Substitutions in a minibinder for an actinomycete protein

The surface this binder covers is a stretch of beta strand with backbone available for pairing, flanked by loops and helices that display phenylalanine and leucine side chains. It belongs to a glycerophosphodiester phosphodiesterase family protein from Actinomycetes. All structures and binding outcomes here are computed, not measured.

Target sequence: MTTRTDAGPHHPYLDPPGGFVALAHRGFSLDGLENSLTAFGAAVELGFRYVETDAHATADGVAVALHDATLDRTTDGSGAIAALPWRRVRGARIGGVEPVPALEDVLGTWPDLRVNVDVKAAAAVVPVATAIERTRAHDRVCVTSFSVLRRRATLARLSRHERRGRGRAP

Starting binder, 63 residues: DDDDDDDDEELLEFLEKQNSDDPDDPNYVPILFIDVDDDESYRMFYLKPEAAKKLLEMMRKAQ

The predicted pose of the binder on its target:
Amino acid sequence: MTTRTDAGPHHPYLDPPGGFVALAHRGFSLDGLENSLTAFGAAVELGFRYVETDAHATADGVAVALHDATLDRTTDGSGAIAALPWRRVRGARIGGVEPVPALEDVLGTWPDLRVNVDVKAAAAVVPVATAIERTRAHDRVCVTSFSVLRRRATLARLSRHERRGRGRAP
Amino acid sequence: DDDDDDDDEELLEFLEKQNSDDPDDPNYVPILFIDVDDDESYRMFYLKPEAAKKLLEMMRKAQ
């Protein structure tokens, strides 16, 4: 419960000082470990409050953090993520060293981290939503492009001025 | 507090100065920088770790 009714349509995800957000894109790694728990941890250690990641889903419906539809470029595994069960995908190693993380583990490991999730496939929509539900991350995750997020924030501000209140449906 | 446009310009100048021209340079890591109030103001910057730390420090001071 929040007792602050200060101005504005502050979605908790978009509460940055000065109106700017800096996100560590696929985490922070000089070692080619994009989208790994190590890369996300490094971003947090540097002080980032936001990271960006990408999500696909395995054949059996587990959301995973990876940019490409296949394992081949960034891991020692191969093949389309959507055609592989989670047990296979979790065995692949980013940069040969880091497991491909379940999105649920990214969200659960850092419960205060704000995460932009770029949903890369239609099959990932439900698995991503499930990961968010299980970690109760609703207020700290954006699952749409930043353009859509900005439009939602803009619309909330316009609704406040054009209607009678703060985002309540009539 | 009255006018934070100078802080915004300072952040952007810093980012432009620190940004790498080569996105494949392994010494640099991609950072998304977004103006929440402008639908079109997102940009990728490629920064060394020390530049990223400085960016975050500058953003905290602007708070």

Residues are the binder's unless marked as the target's. In the first strand and following loop, P30, L32, I34 and V36 form backbone hydrogen bonds with target H25, L23, V21 and G19, respectively. The second helix lies across target F20, F28 and F48. Each round modifies the baseline, the best design so far.

Round 1. What's the binding verdict on D4->Q, D8->Y, I31->F and D39->K? Result: Unfavorable, with much weaker predicted binding. In the first helix, Q4 gains a hydrogen bond to the backbone of target G18, and Y8 stays against target F20. On the first strand, F31 adds target A24 to its neighbors, target F28 and F48. These added contacts do not explain the loss.

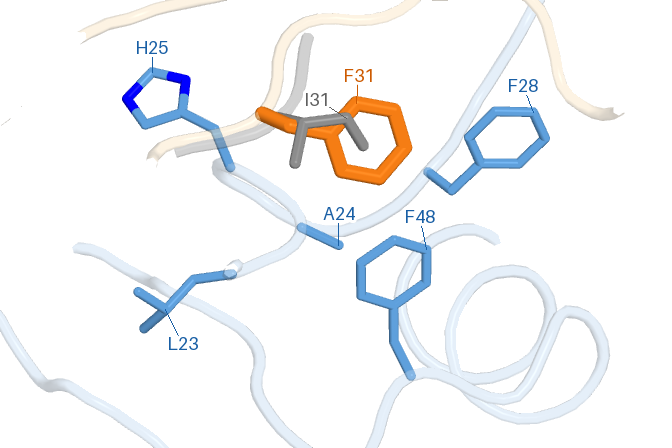
I31->F beside target A24, F28 and F48, with the old side chain gray, the new one orange and target residues blue. Only one of the repeated predictions is pictured each time, with dashes for its possible hydrogen bonds; some don't hold up in repeat predictions, and the text doesn't count them.

Round 2. Do Y28->Q, I34->V, L56->I and M59->F make this a better binder? Result: No, a far worse one is predicted. Previously I34 lay against target L23 and F146, L56 against target G47 and F48, and M59 along target F20 to A22. The variant cannot be placed reliably, suggesting that shape matters as well as hydrophobicity.

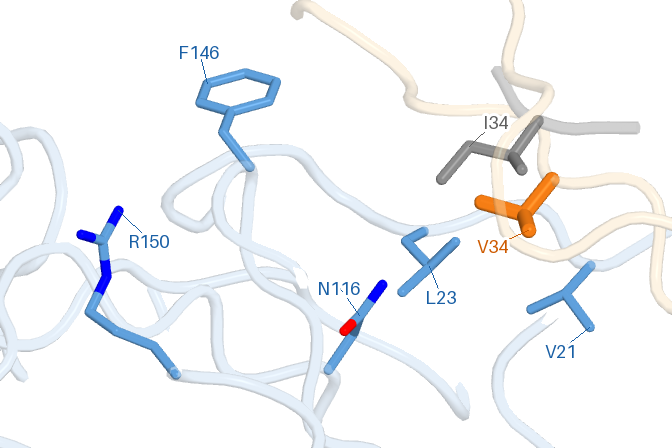
I34->V near target V21, L23 and F146.

Round 3. Could you assess whether I31->V, E40->Y and K48->S make a better or a worse binder? Result: A better binder, as modelled. On the second strand, E40 had no steady partner, whereas Y40 meets target L14 and L149, leucines that plausibly suit a ring better than a charge. The smaller V31 keeps target F48 but loses target F28, which S48 grazes. Elsewhere, L11 reaches target F20 and D37 hydrogen-bonds to the backbone of target G19. All three substitutions enter the baseline.

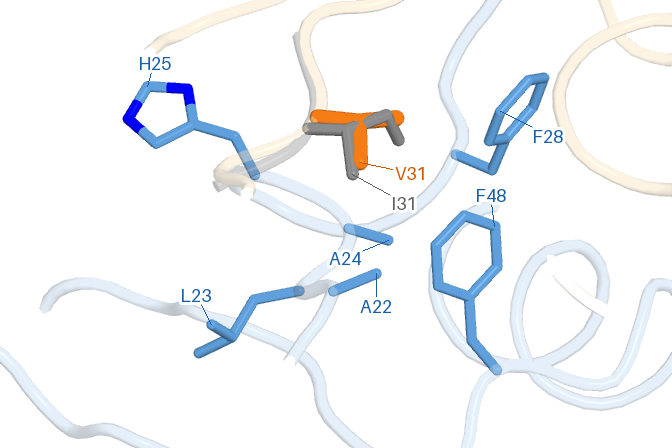
I31->V near target F28 and F48.

Round 4. Are L11->E, L32->A, F33->Y and D35->S favorable or unfavorable for binding? Result: Strongly unfavorable in the prediction. E11 loses target F20 and S35 only brushes it, although Y33 remains against it. A32 keeps its backbone bond but no longer reaches target E52. Uncovering the nonpolar ring of target F20 may contribute.

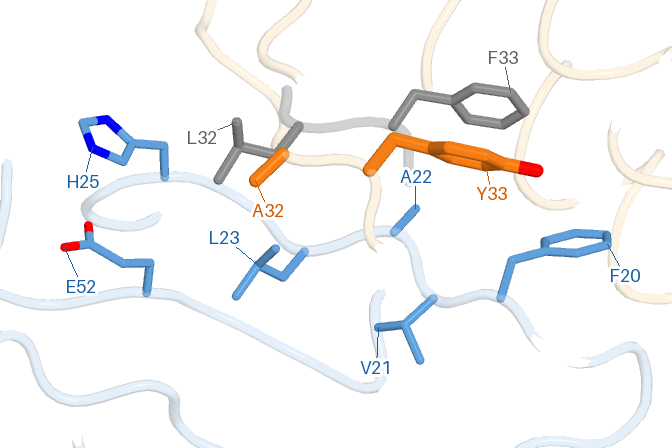
L32->A and F33->Y near target F20, L23 and E52.

Round 5. True or false: would F33->M, D39->E and Q63->L boost affinity? Result: False; predicted affinity goes down. M33 keeps target F20 and adds target A22, while loop residue E39 forms a new salt bridge with target R151. D37 loses its hydrogen bond to target G19, however, and a surface charge pair may be poor compensation.

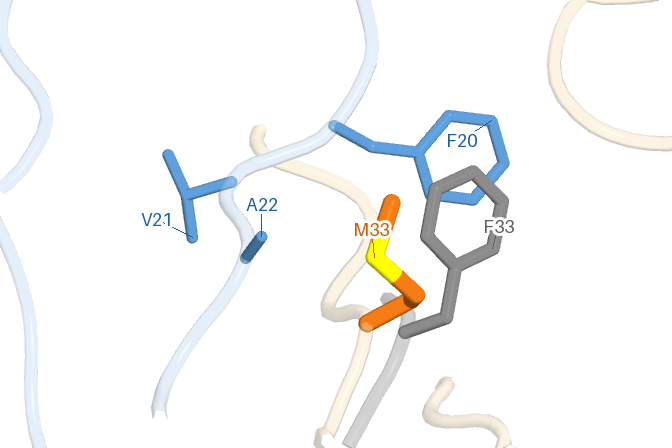
F33->M beside target F20, V21 and A22.

Round 6. What's the binding verdict on F33->L, L47->R, S48->A and A52->L? Result: Unfavorable; far weaker binding is expected. No dependable bound arrangement emerges. The small A52 of the second helix sat against target F28 and F48, so leucine might crowd those rings, though its effect is not isolated.

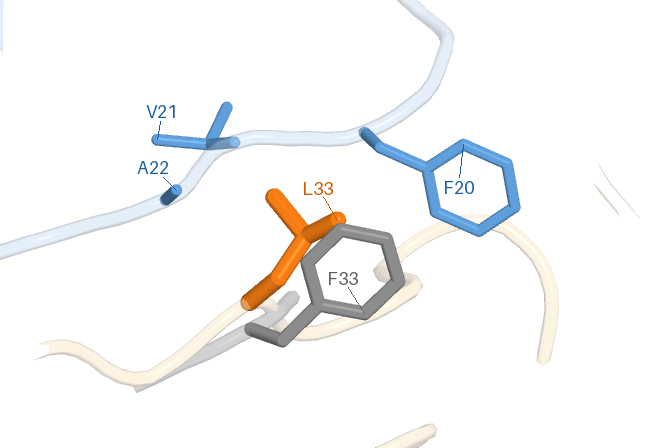
F33->L near target F20 and A22, overlaid on the baseline pose.

Round 7. Do D8->Y, D35->M, D37->Y and A52->S make this a better binder? Result: No, it is predicted to be much worse. Its placement becomes uncertain, so the new contacts are unknown. The substitutions enlarge D8 and D35 beside target F20, replace the aspartate that bonded to target G19, and add a hydroxyl beside target F28 and F48. Any of these could contribute.

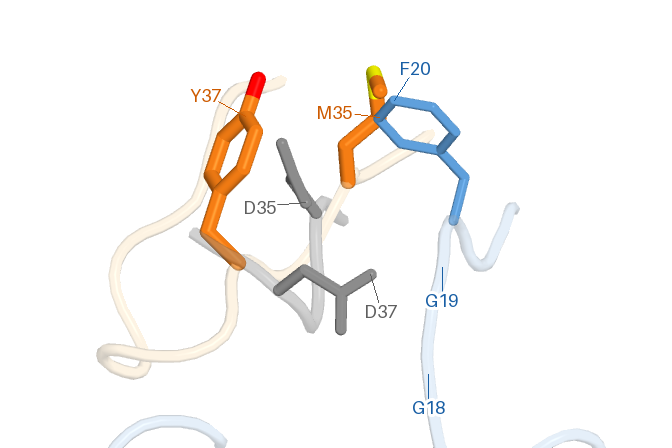
D37->Y and D35->M near target G18, G19 and F20, overlaid on the baseline pose.

Round 8. Could you assess whether P26->L, D37->S, Y40->W and K53->M make a better or a worse binder? Result: A worse binder, by prediction. The bulkier W40 keeps target L14 but exchanges target L149 for target H10. S37 bonds to target G19 through its backbone, and M53 settles against target L46. The binder shifts and L11 leaves target F20, perhaps offsetting the gains.

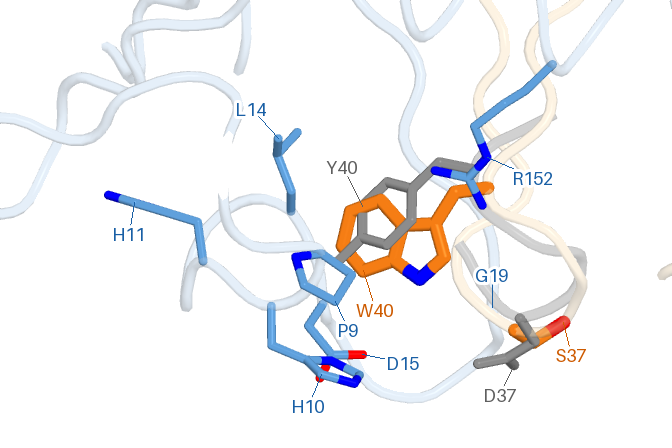
Y40->W and D37->S near target H10, L14 and G19.

Round 9. Are N27->Q, L32->A, F33->Y and L47->Q favorable or unfavorable for binding? Result: Very unfavorable, as computed. A32 loses target E52 and Y33 only skims target F20, while positions 27 and 47 stay peripheral. Round 4 shares both first-strand substitutions, which casts suspicion on the pair without separating them.

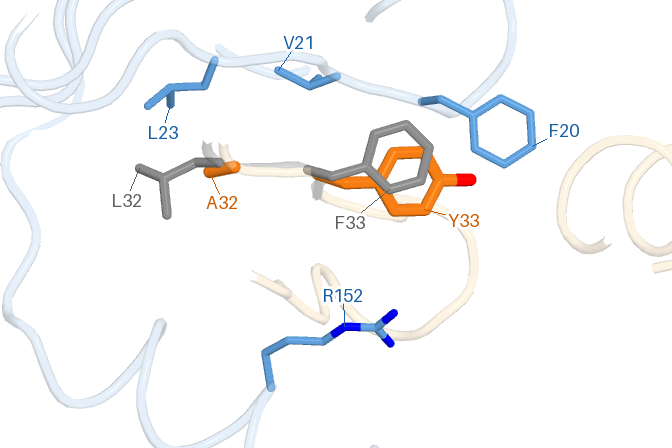
L32->A and F33->Y near target F20, V21 and L23.

Round 10. True or false: would V29->G, V36->L and D39->G boost affinity? Result: False; modelled affinity falls. V29 rested against target F28, S29 and L30, whereas glycine holds none of them. L36 trades target L14 for target V21, the binder shifts, and P49 loses target L30. Without a side chain at 29, the start of the strand may be too loose.

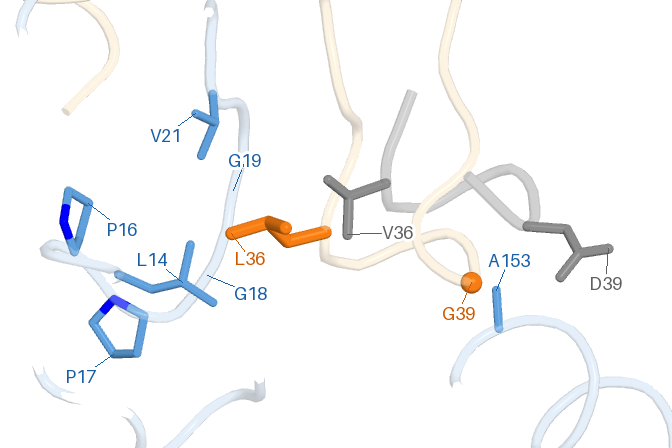
V36->L and D39->G near target L14, G19, V21 and A153.

Round 11. What's the binding verdict on P30->A, F33->L, Y40->W and L55->S? Result: Indifferent, with no real change predicted. A30 preserves the backbone bond to target H25, L33 still covers target F20, and W40 keeps target L14 while losing target L149. Leucine thus seems tolerable at 33, pointing toward the other substitutions in round 6. The baseline stays.

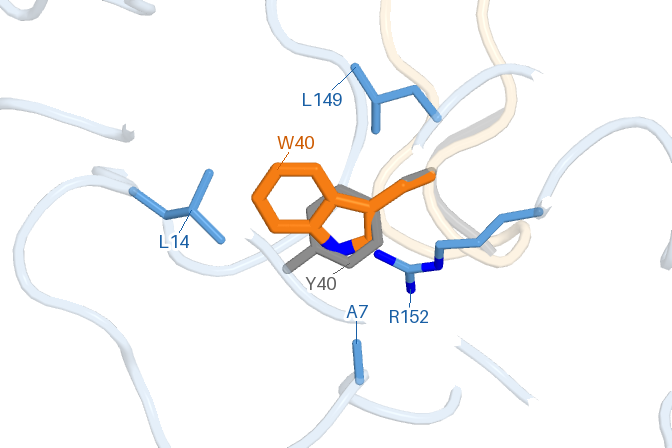
Y40->W near target L14 and L149.

Round 12. Do V29->I, I34->L, L56->I and M59->V make this a better binder? Result: No, a much worse one in the model. The side chains remain hydrophobic, yet no reliable complex is found. As in round 2, positions 34, 56 and 59 change together, so at least one probably needs a particular shape against target F146, F48 or F20.

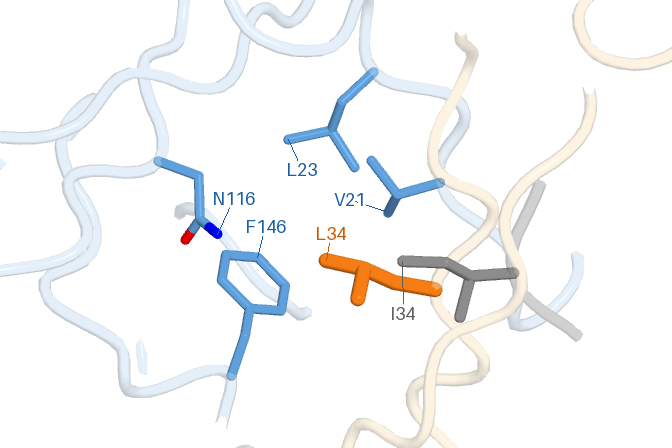
I34->L near target V21, L23 and F146.

Round 13. Could you assess whether D8->N, V29->I, Y40->F and L55->A make a better or a worse binder? Result: A worse one is expected. N8 and I29 keep their predecessors' partners, and F40 retains target L14 and L149 while adding target P9. Tyrosine's hydroxyl is gone, as is L55's light touch on target A22, but the contacts offer no clear cause.

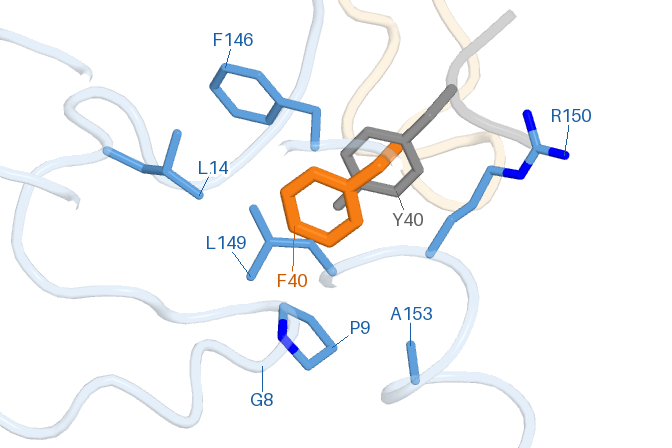
Y40->F near target P9, L14 and L149.

Round 14. Are D8->N, F33->N, Y40->L and K53->Y favorable or unfavorable for binding? Result: Predicted to be highly unfavorable. The binder sits differently, with N8 and N33 away from target F20 and L40 lacking a steady partner. Polar asparagine at 33 is probably a poor replacement for a hydrophobic ring.

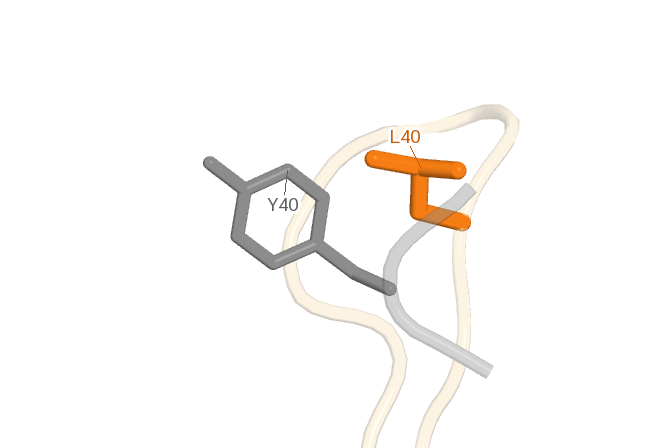
Y40->L, with no target residue close enough to draw.

Round 15. True or false: would V29->A, V36->L and D37->N boost affinity? Result: False; predicted affinity stays level. A29 loses target L30 but, unlike glycine, holds target F28 and S29. L36 keeps the backbone bond to target G19, while N37 loses aspartate's hydrogen bond there. A new contact between P26 and target D31 may compensate. The baseline is unchanged.

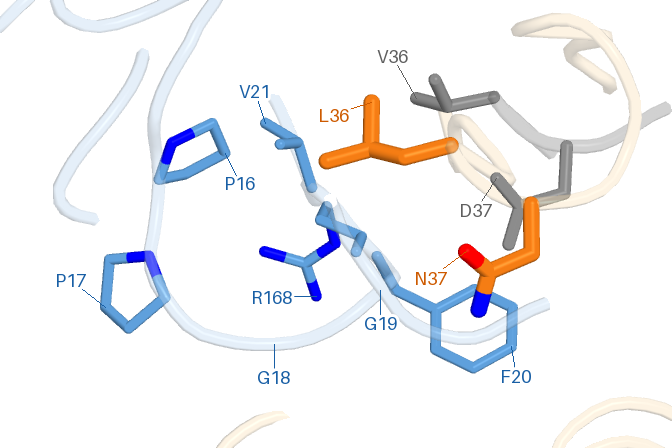
V36->L and D37->N near target P16, G19 and V21.

Round 16. What's the binding verdict on D8->A, N27->K, V29->A and L32->T? Result: Favorable, with stronger predicted binding. A8 stays against target F20, now joined by D7, and a methyl group may suit that ring better than a charge. T32 gives up side-chain contact with target L23 and E52 but keeps its backbone bond. A29 releases target L30, and P26 gains a backbone hydrogen bond with target D31; round 15 also hints that alanine lets this loop approach. No single substitution can be credited, and all four enter the baseline.

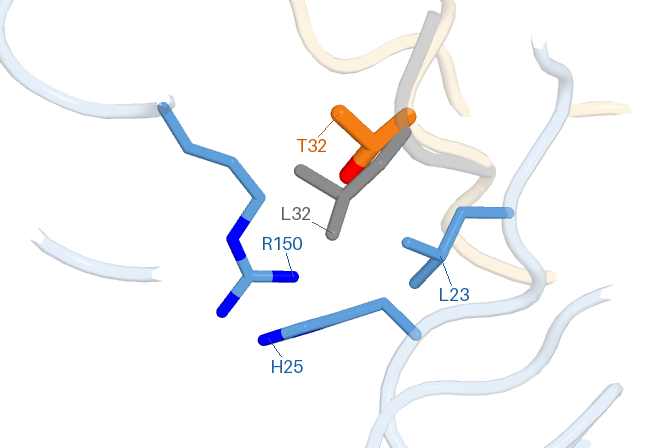
L32->T near target L23, H25 and R150.

Round 17. Do T32->V, V36->A, K53->R and L56->Y make this a better binder? Result: No, the prediction is far worse. V32 gains side-chain contact with target L23, R53 meets target L46, and Y56 hydrogen-bonds to the backbone of target A22. However, A36 loses target G18, and I34 no longer nestles against target V21 and F146. The larger tyrosine may disturb the strand's seating.

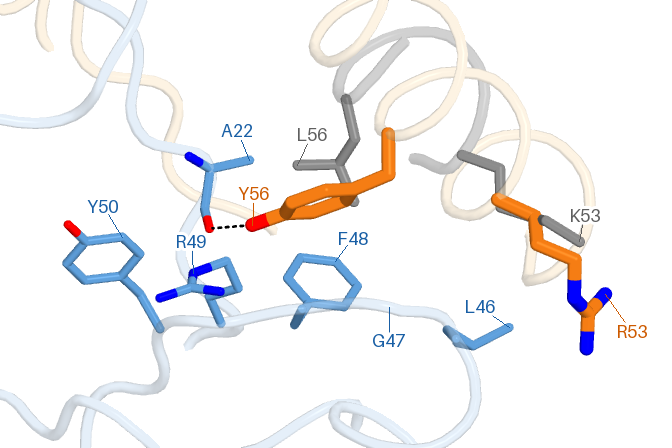
L56->Y and K53->R near target A22, L46 and F48.

Round 18. Could you assess whether A8->V, F33->S, Y42->L and K53->R make a better or a worse binder? Result: A much worse binder, as modelled. V8 and S33 are away from target F20, and the binder takes a different position, with L42 against target G19 and V21. As in round 14, a small polar residue at 33 accompanies the move, suggesting a lost hydrophobic anchor.

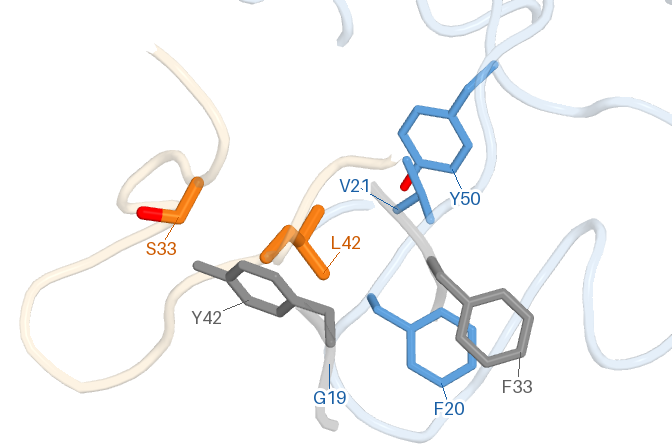
Y42->L and F33->S with target G19, F20 and V21.

Round 19. Are Y28->I, D35->F, Y42->A and L47->F favorable or unfavorable for binding? Result: Sharply unfavorable by prediction. The variant has no trustworthy placement. D35 lay against target F20, where phenylalanine may be too bulky. The other three only grazed the target, so an effect on the binder's own fold is also possible.

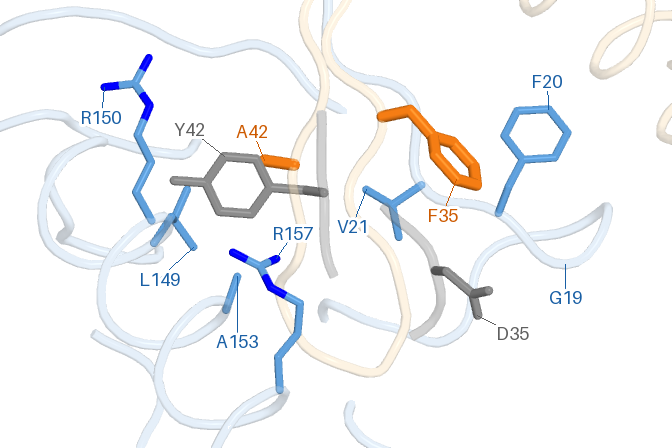
Y42->A and D35->F near target F20, L149 and R150.

The best design comes from round 16 and is predicted to bind far better than the start. It carries D8->A, N27->K, V29->A, I31->V, L32->T, E40->Y and K48->S.

Final sequence: DDDDDDDAEELLEFLEKQNSDDPDDPKYAPVTFIDVDDDYSYRMFYLSPEAAKKLLEMMRKAQ

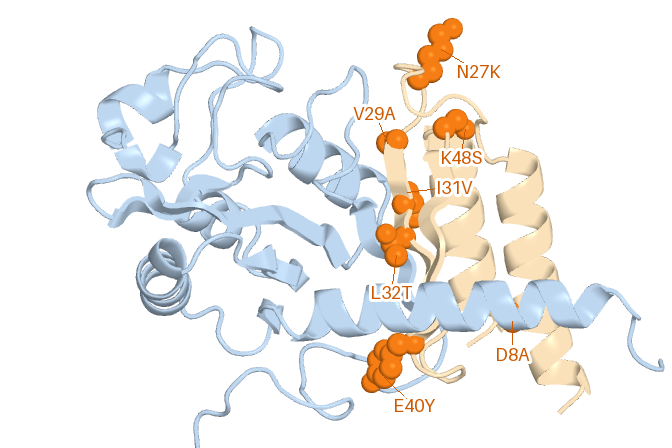
The final complex, with the target pale blue, the binder pale orange and side chains that differ from the start as orange spheres.

What does this target want from a binder? The predictions favor backbone pairing from binder positions 30, 32, 34 and 36, extended by hydrogen bonds from D37 to target G19 and from P26 to target D31. They favor nonpolar cover for target F20 from A8, L11, M59 and a hydrophobic residue at 33, with compact A29, V31 and A52 around target F28. I34 against target F146 and L56 against target F48 appear worth keeping. The best design also has threonine at 32 and tyrosine at 40, the latter against target L14 and L149.

The predictions disfavor designs with polar residues at 33, glycine at 29, larger residues at 52, or reshaped side chains at 34, 56 and 59. Since substitutions come in groups, these preferences are inferences. A new salt bridge or hydrogen bond does not ensure better predicted binding when existing contacts slip.